The surface that this nanobody covers on the DUF5348 domain-containing protein of Clostridium paraputrificum is small: a short loop, the strands on either side of it, and the start of the chain. Nothing here has been tested at the bench; every structure and every effect on binding is a computed prediction.

Target sequence: MVGILAYNKTLNKYGILVHDLWSIKGLNHGAGIEVYLDGDWRKDHIQYDDQNGEWYLVHSKLRGHKLENIKVRY

Starting nanobody: EVQLVESGGGLVQTGGSLRLSCTASGSISIFSSMGWYRQVPGTQYELVAGIKSDGDAAYEDSVKGRFTISRDNAKNTLYLQMNSLKPEDTGMYYCAGKQRGVKGNSWGQGTQVTVSS

Predicted complex (target, then binder):
């Protein structure tokens, strides 16, 4: 299923929205997803950086608010 | 407060069909998106299908080609046509509606679907 990453303020986690409906309310640290970047689907996973207090994608190295609206599938 | 009530669940054999209905106490035109979720107790809710007000639909991969979501604004009803049912489709099915600018979904109480082998 294809959706977008969105920050869930209730859980303080990034989740996945499909048609504005939560498909996943909050991704756990280490969760694997595919991200659509530069015209390609790429395997990645999301992690929480305790020192900086922000979520990030390990392989693409995108962090914090830059995760908003990234097209994903899982 | 718009209330959502599901119906049409039941016991059906593998390969059978069911049609779920979700009737609203008011206009469903207030919802920018509506959808069906399902859950086996002790598991996370799974979005099965979603539909926008313009009729654009999205489906979970395991139901694609077998299930059809539709909304009828004149009847204030959301439907899920479920064909070629499998035991893994067994679960409690919930109707949900998302209003633009409102936090959280409106939820129904659910209807049980049980698919026997």
């Amino acid at each position: 299923m294809v959706g977008i990453l969105a920050y869930n303020k209730t859980l303080n986690k990034y989740g996945i929205l499909v048609h504005d409906l939560w498909s996943i309310k909050g991704l756990n640290h280490g969760a694997g997803i595919e991200v659509y970047l530069d015209g390609d689907w790429r395997k990645d996973h999301i992690q929480y950086d305790d020192q900086n207090g922000e979520w990030y994608l390990v392989h693409s190295k995108l962090r914090g608010h830059k995760l908003e609206n990234i097209k994903v599938r899982y | 407060e718009v209330q959502l009530v599901e119906s049409g669940g039941g016991l059906v054999q593998t390969g059978g069909s069911l049609r779920l209905s979700c009737t609203a106490s008011g206009s469903i035109s207030i919802f920018s998106s509506m959808g069906w979720y399902r859950q086996v107790p002790g598991t996370q809710y799974e979005l099965v299908a979603g539909i926008k007000s313009d009729g654009d639909a999205a489906y979970e991969d395991s139901v694609k080609g077998r299930f059809t979501i539709s909304r009828d604004n004149a009847k204030n009803t959301l439907y899920l046509q479920m064909n070629s049912l499998k035991p893994e489709d067994t679960g409690m099915y919930y109707c949900a509606g998302k209003q633009r600018g409102v936090k959280g979904n409106s939820w129904g109480q659910g209807t049980q679907v049980t698919v026997s082998s």

Numbering runs sequentially along each chain, not by an antibody scheme. The target presents His19 and Asp20 in the loop, and Met1, Val18, Leu21, Trp22 and Ser23 in strands; all other residues named below are the binder's.

Initially, Ser33 in CDR1 and Lys52 and Ala58 in CDR2 gather around His19. In the framework, Tyr37 hydrogen-bonds to the Trp22 backbone, while Leu47 rests against Val18, Leu21 and Ser23. Each candidate is made from and compared with the working design, the best so far.

The first candidate combines Ser33Arg and Gly35Leu in CDR1. Ser33 hydrogen-bonds to the His19 backbone and lies against Leu21, which Gly35 grazes. The pair ranks far worse, with no reliable binding pose. Two large side chains probably cannot fit here.

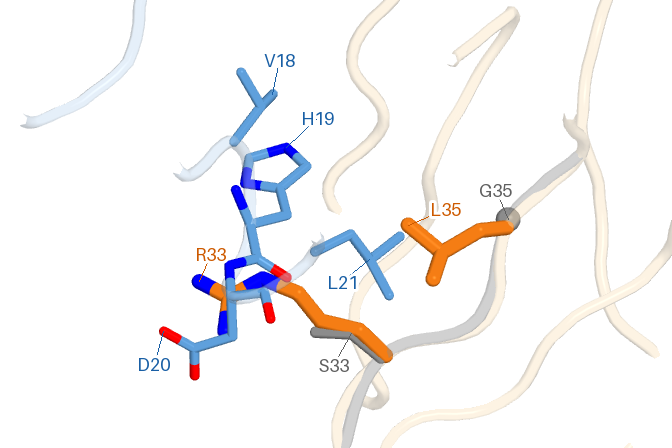
Ser33Arg and Gly35Leu laid onto the earlier pose, with old side chains gray, new ones orange, and target Val18 to Leu21 blue. Throughout, dashed lines are the polar contacts of just the one model drawn; the description keeps to bonds found in a majority of the models.

Lys52Arg exchanges the CDR2 lysine that leans on His19. The ranking is essentially unchanged, and the mutation is not kept. Arginine makes the same contact, suggesting that either long, basic side chain serves.

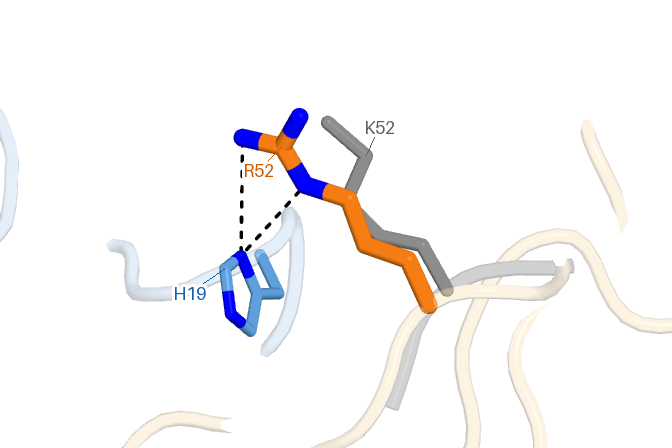
Lys52Arg beside target His19.

Met34Arg and Tyr59Gln alter CDR1 and CDR2 residues that brush Leu21 and Met1, respectively. This candidate is expected to be a far weaker binder, and its placement is uncertain. Position 34 usually faces a nanobody's core, where a charge could disturb the fold, although neither mutation is isolated.

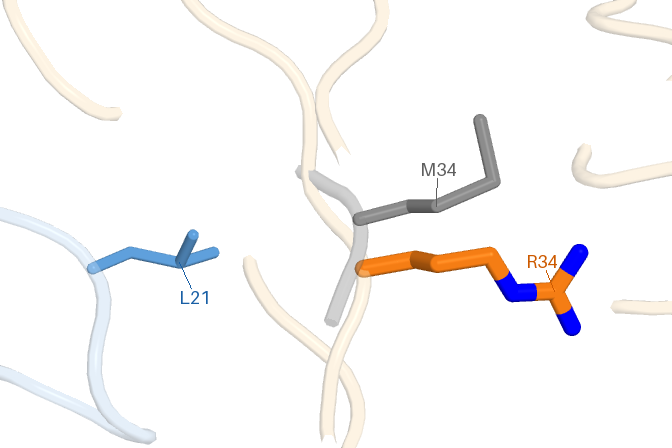
Met34Arg near target Leu21.

In CDR3, Asn105Pro replaces a residue in light contact with Leu21. It ranks worse. Proline makes no lasting contact, and Ser33 loses its packing against Leu21, perhaps because a stiffer CDR3 shifts the fit.

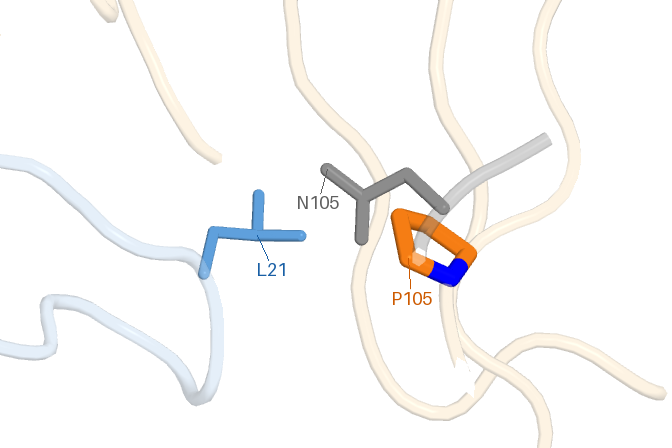
Asn105Pro near target Leu21.

Tyr59Pro changes only the tyrosine that skims Met1. It is expected to hurt greatly, and no dependable pose emerges. With so little contact to lose, the likelier cause is proline distorting the binder's strand.

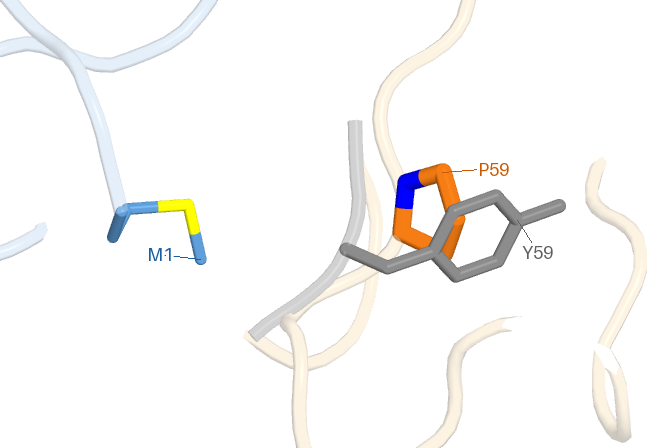
Tyr59Pro near target Met1.

Ala58Leu enlarges a CDR2 side chain that sits against His19. The result ranks far worse and cannot be placed with confidence. A space suited to a methyl group may be too tight for leucine.

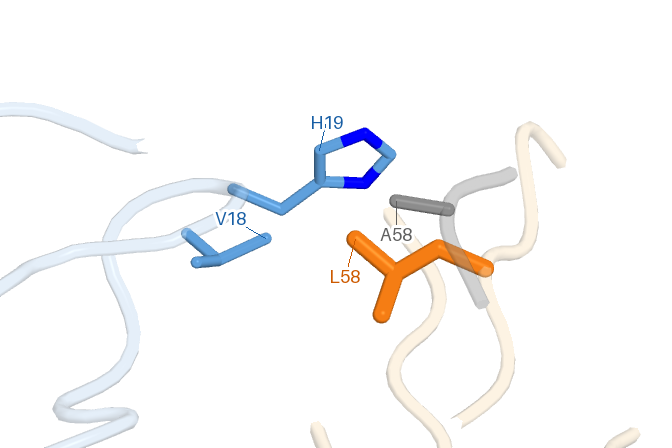
Ala58Leu with target Val18 and His19.

Also in CDR2, Gly50Leu and Asp56Glu change two residues at the fringe of His19, the glycine also brushing Leu21. A much weaker binder is expected, with no settled pose. Crowding by leucine is plausible, but the longer acid may contribute.

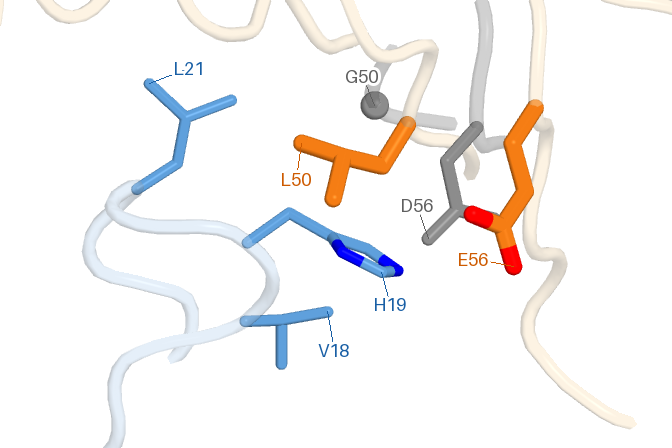
Gly50Leu and Asp56Glu with target Val18, His19 and Leu21.

Ser33Ala removes the hydroxyl from the serine that bonds to the His19 backbone and touches Leu21. It ranks worse. Alanine keeps the Leu21 contact but loses the hydrogen bond, and a new bond from Asp61 to the Met1 backbone apparently does not compensate.

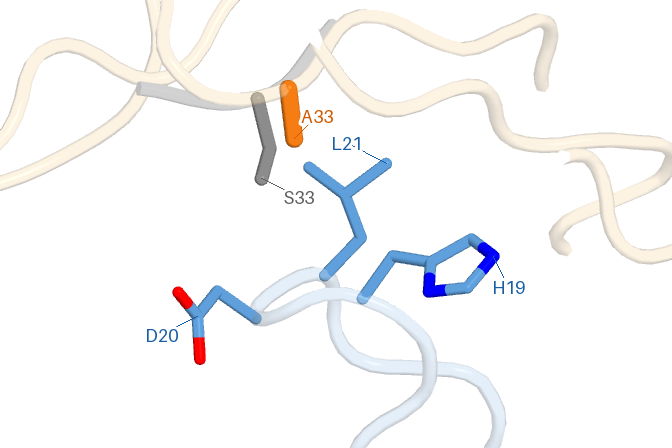
Ser33Ala with target His19, Asp20 and Leu21.

Ser33Leu and Gly35Val put branched hydrocarbons in place of that serine and the glycine bordering Leu21. Together they are expected to hurt severely. No credible pose remains, which again suggests too much bulk, this time without any charge.

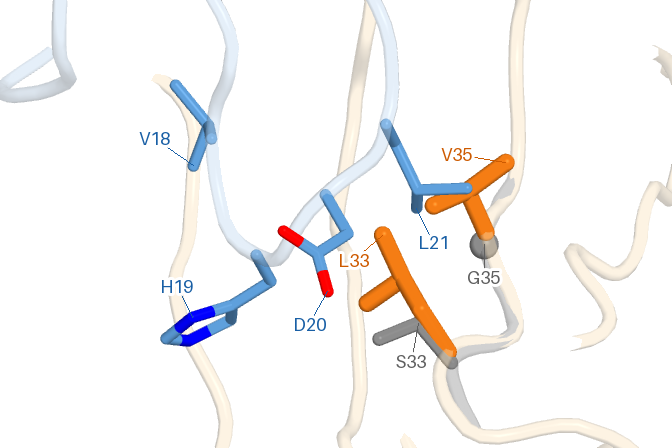
Ser33Leu and Gly35Val laid onto the earlier pose, with target Val18 to Leu21.

Ala58Tyr sets an aromatic ring where alanine meets His19. The candidate ranks far worse, its pose unresolved. Tyrosine can stack with histidine, but like leucine it probably lacks room here.

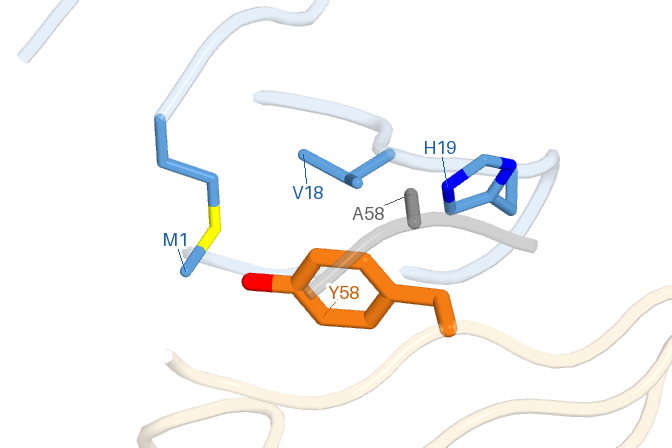
Ala58Tyr with target Met1, Val18 and His19.

Ile30Ser changes a CDR1 residue that has no persistent contact with the target. It is expected to give a weaker binder, and the pose becomes uncertain. The contacts do not explain this; isoleucine may support the shape of CDR1.

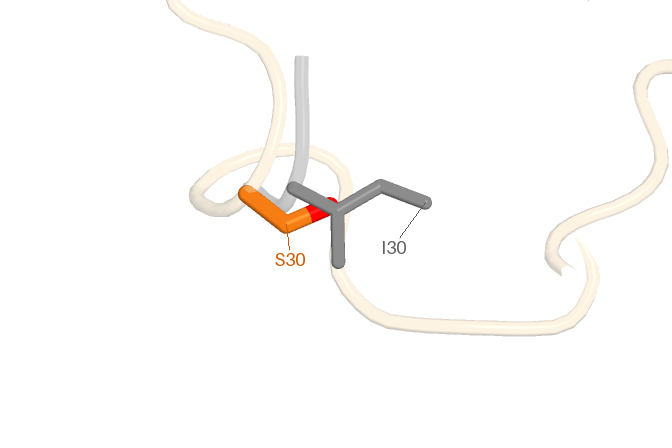
Ile30Ser, with no target residue close enough to draw.

Lys98Asp reverses the charge of a CDR3 residue just within reach of Asp20 and Leu21. It ranks far worse and leaves no trustworthy pose. Repulsion between the new carboxylate and Asp20 is a likely reason.

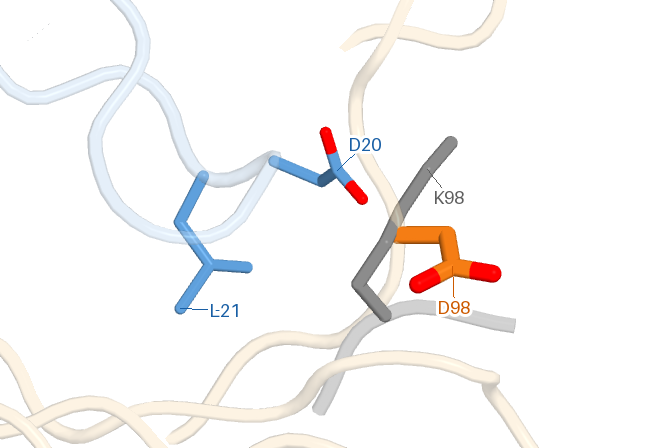
Lys98Asp with target Asp20 and Leu21.

Met34Phe and Asn105Met replace two residues that graze Leu21. The combination is expected to hurt. Phe34 remains marginal, while Met105 now presses against Leu21. The added packing seems not to offset a cost that could come from either mutation.

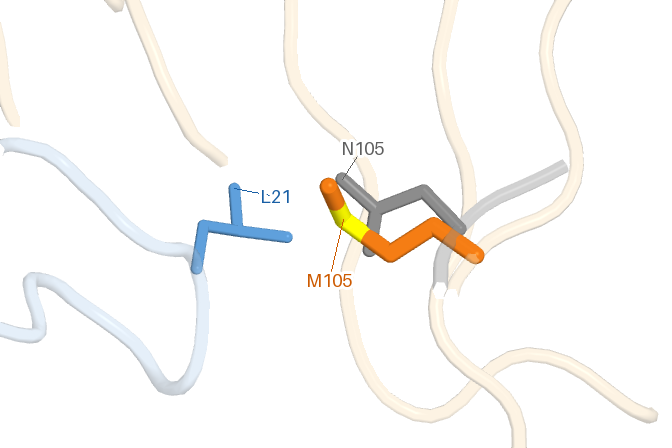
Asn105Met beside target Leu21.

Ser33Gly strips the side chain from the residue that engages the His19 backbone and Leu21. This candidate ranks better and becomes the working design. Gly33 only brushes those residues, and Ala58 no longer packs against His19. However, Ser32 now hydrogen-bonds to Asp20, the Asp56 backbone bonds to His19, and Tyr37 reaches Leu21. Glycine may let the target loop settle in a way that even alanine's methyl group prevents.

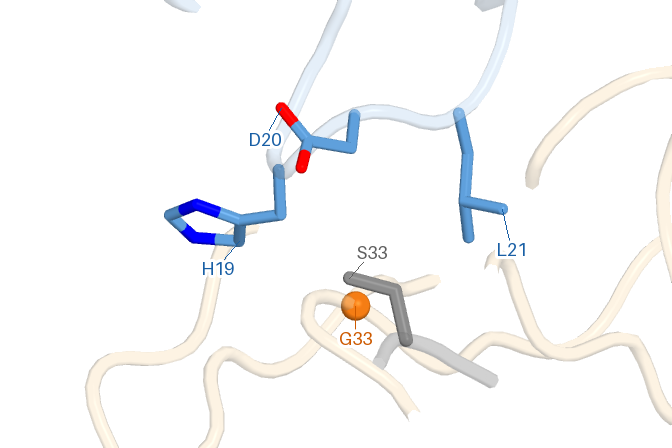
Ser33Gly with target His19, Asp20 and Leu21.

On this Gly33 background, Ala57Ile and Asn105His alter residues lightly touching His19 and Leu21, respectively. The candidate is expected to be a far weaker binder and has no well-defined pose. Added bulk at either site could be responsible.

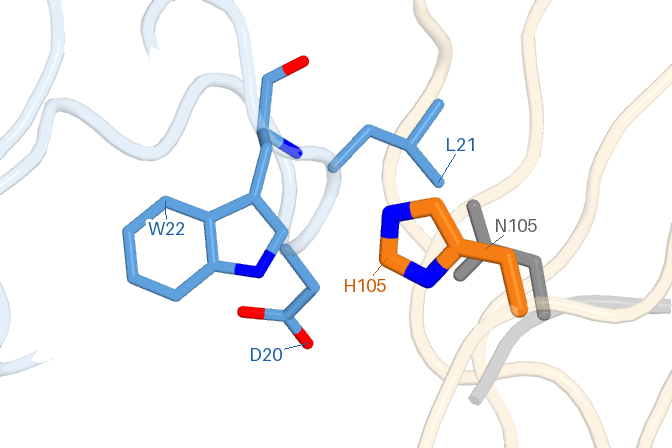
Asn105His with target Asp20, Leu21 and Trp22.

Asn105Phe alone replaces the asparagine at the edge of Leu21. It ranks worse, even though the ring lies against both Leu21 and Trp22. Those contacts do not account for the result; asparagine may better suit the conformation of CDR3.

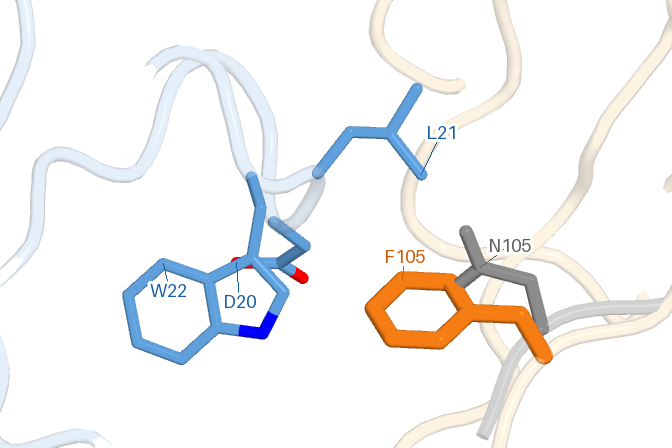
Asn105Phe with target Asp20, Leu21 and Trp22.

Lys52Arg returns alongside Tyr59Leu, changing the lysine on His19 and the tyrosine that skims Met1. A stronger binder is expected, and both mutations join Gly33 in the working design. Each new residue keeps its predecessor's contact, while Asp56 gains a hydrogen bond to His19, suggesting a subtle adjustment of CDR2. Lys52Arg alone made little difference, but that was with Ser33 present, so the gain cannot be assigned to leucine.

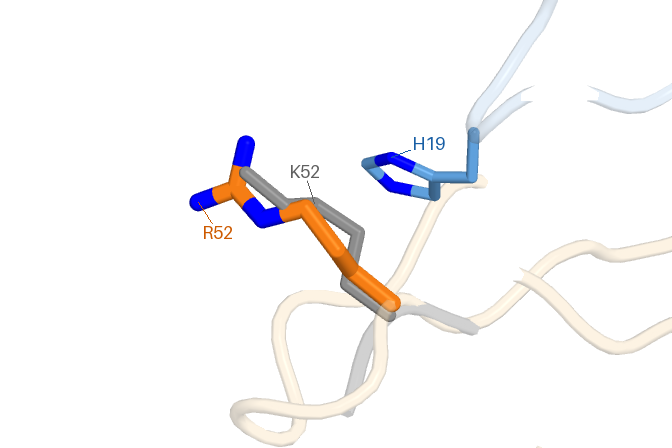
Lys52Arg against target His19.

Gly50Ser adds a small polar side chain where glycine scarcely reaches His19. It ranks better and is carried forward. Ser50 both hydrogen-bonds to His19 and packs against it, although Leu47 loses its contact with Val18, and Asp56 gives up its backbone bond and packing to His19. Serine seems small enough to fit where leucine may not, while offering the histidine a polar partner.

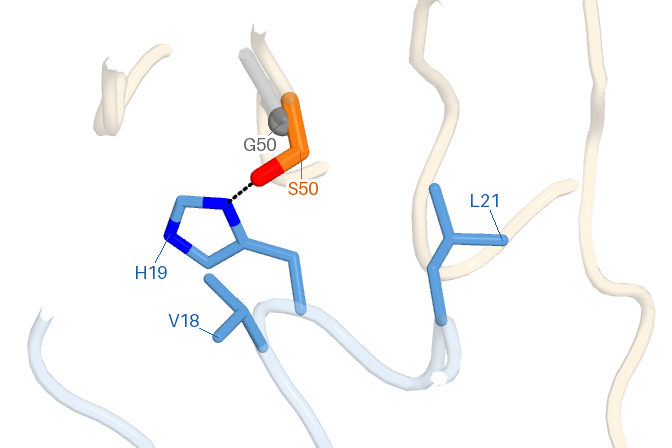
Gly50Ser with target Val18, His19 and Leu21.

The best design overall thus carries Ser33Gly, Gly50Ser, Lys52Arg and Tyr59Leu. It ranks far better than the starting nanobody, and its interface is predicted with confidence.

Final sequence: EVQLVESGGGLVQTGGSLRLSCTASGSISIFSGMGWYRQVPGTQYELVASIRSDGDAALEDSVKGRFTISRDNAKNTLYLQMNSLKPEDTGMYYCAGKQRGVKGNSWGQGTQVTVSS

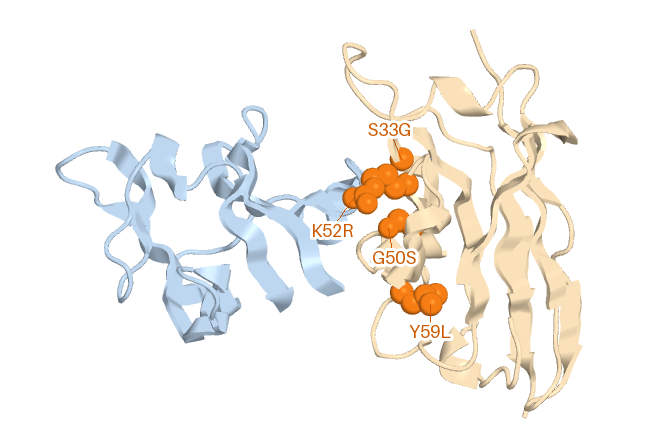
The final complex, with the target pale blue, the binder pale orange, and side chains that differ from the start as orange spheres.

The predictions favor a binder that surrounds the target's loop with polar partners. For His19, these are a small hydroxyl side chain at binder position 50, a hydrogen-bonding Asp56, and a long basic residue at 52 for packing. For Asp20, they are a hydrogen bond from Ser32, packing from Lys98 and a salt bridge from Arg100. The framework holds the strands, with Tyr37 bonded to the Trp22 backbone and hydrophobic Leu47 covering Met1, Leu21 and Ser23.

They also favor leaving the loop room, with glycine at 33 and alanine rather than a large residue at 58. Bulk at 33, 35, 50 and 57 and replacement of Met34 look unfavorable, though only paired mutations support this. Proline at 59, an acid at 98 and serine at 30 are best avoided. Asn105 is best retained, since every candidate that replaces it ranks worse, even those that add hydrophobic contact with the target.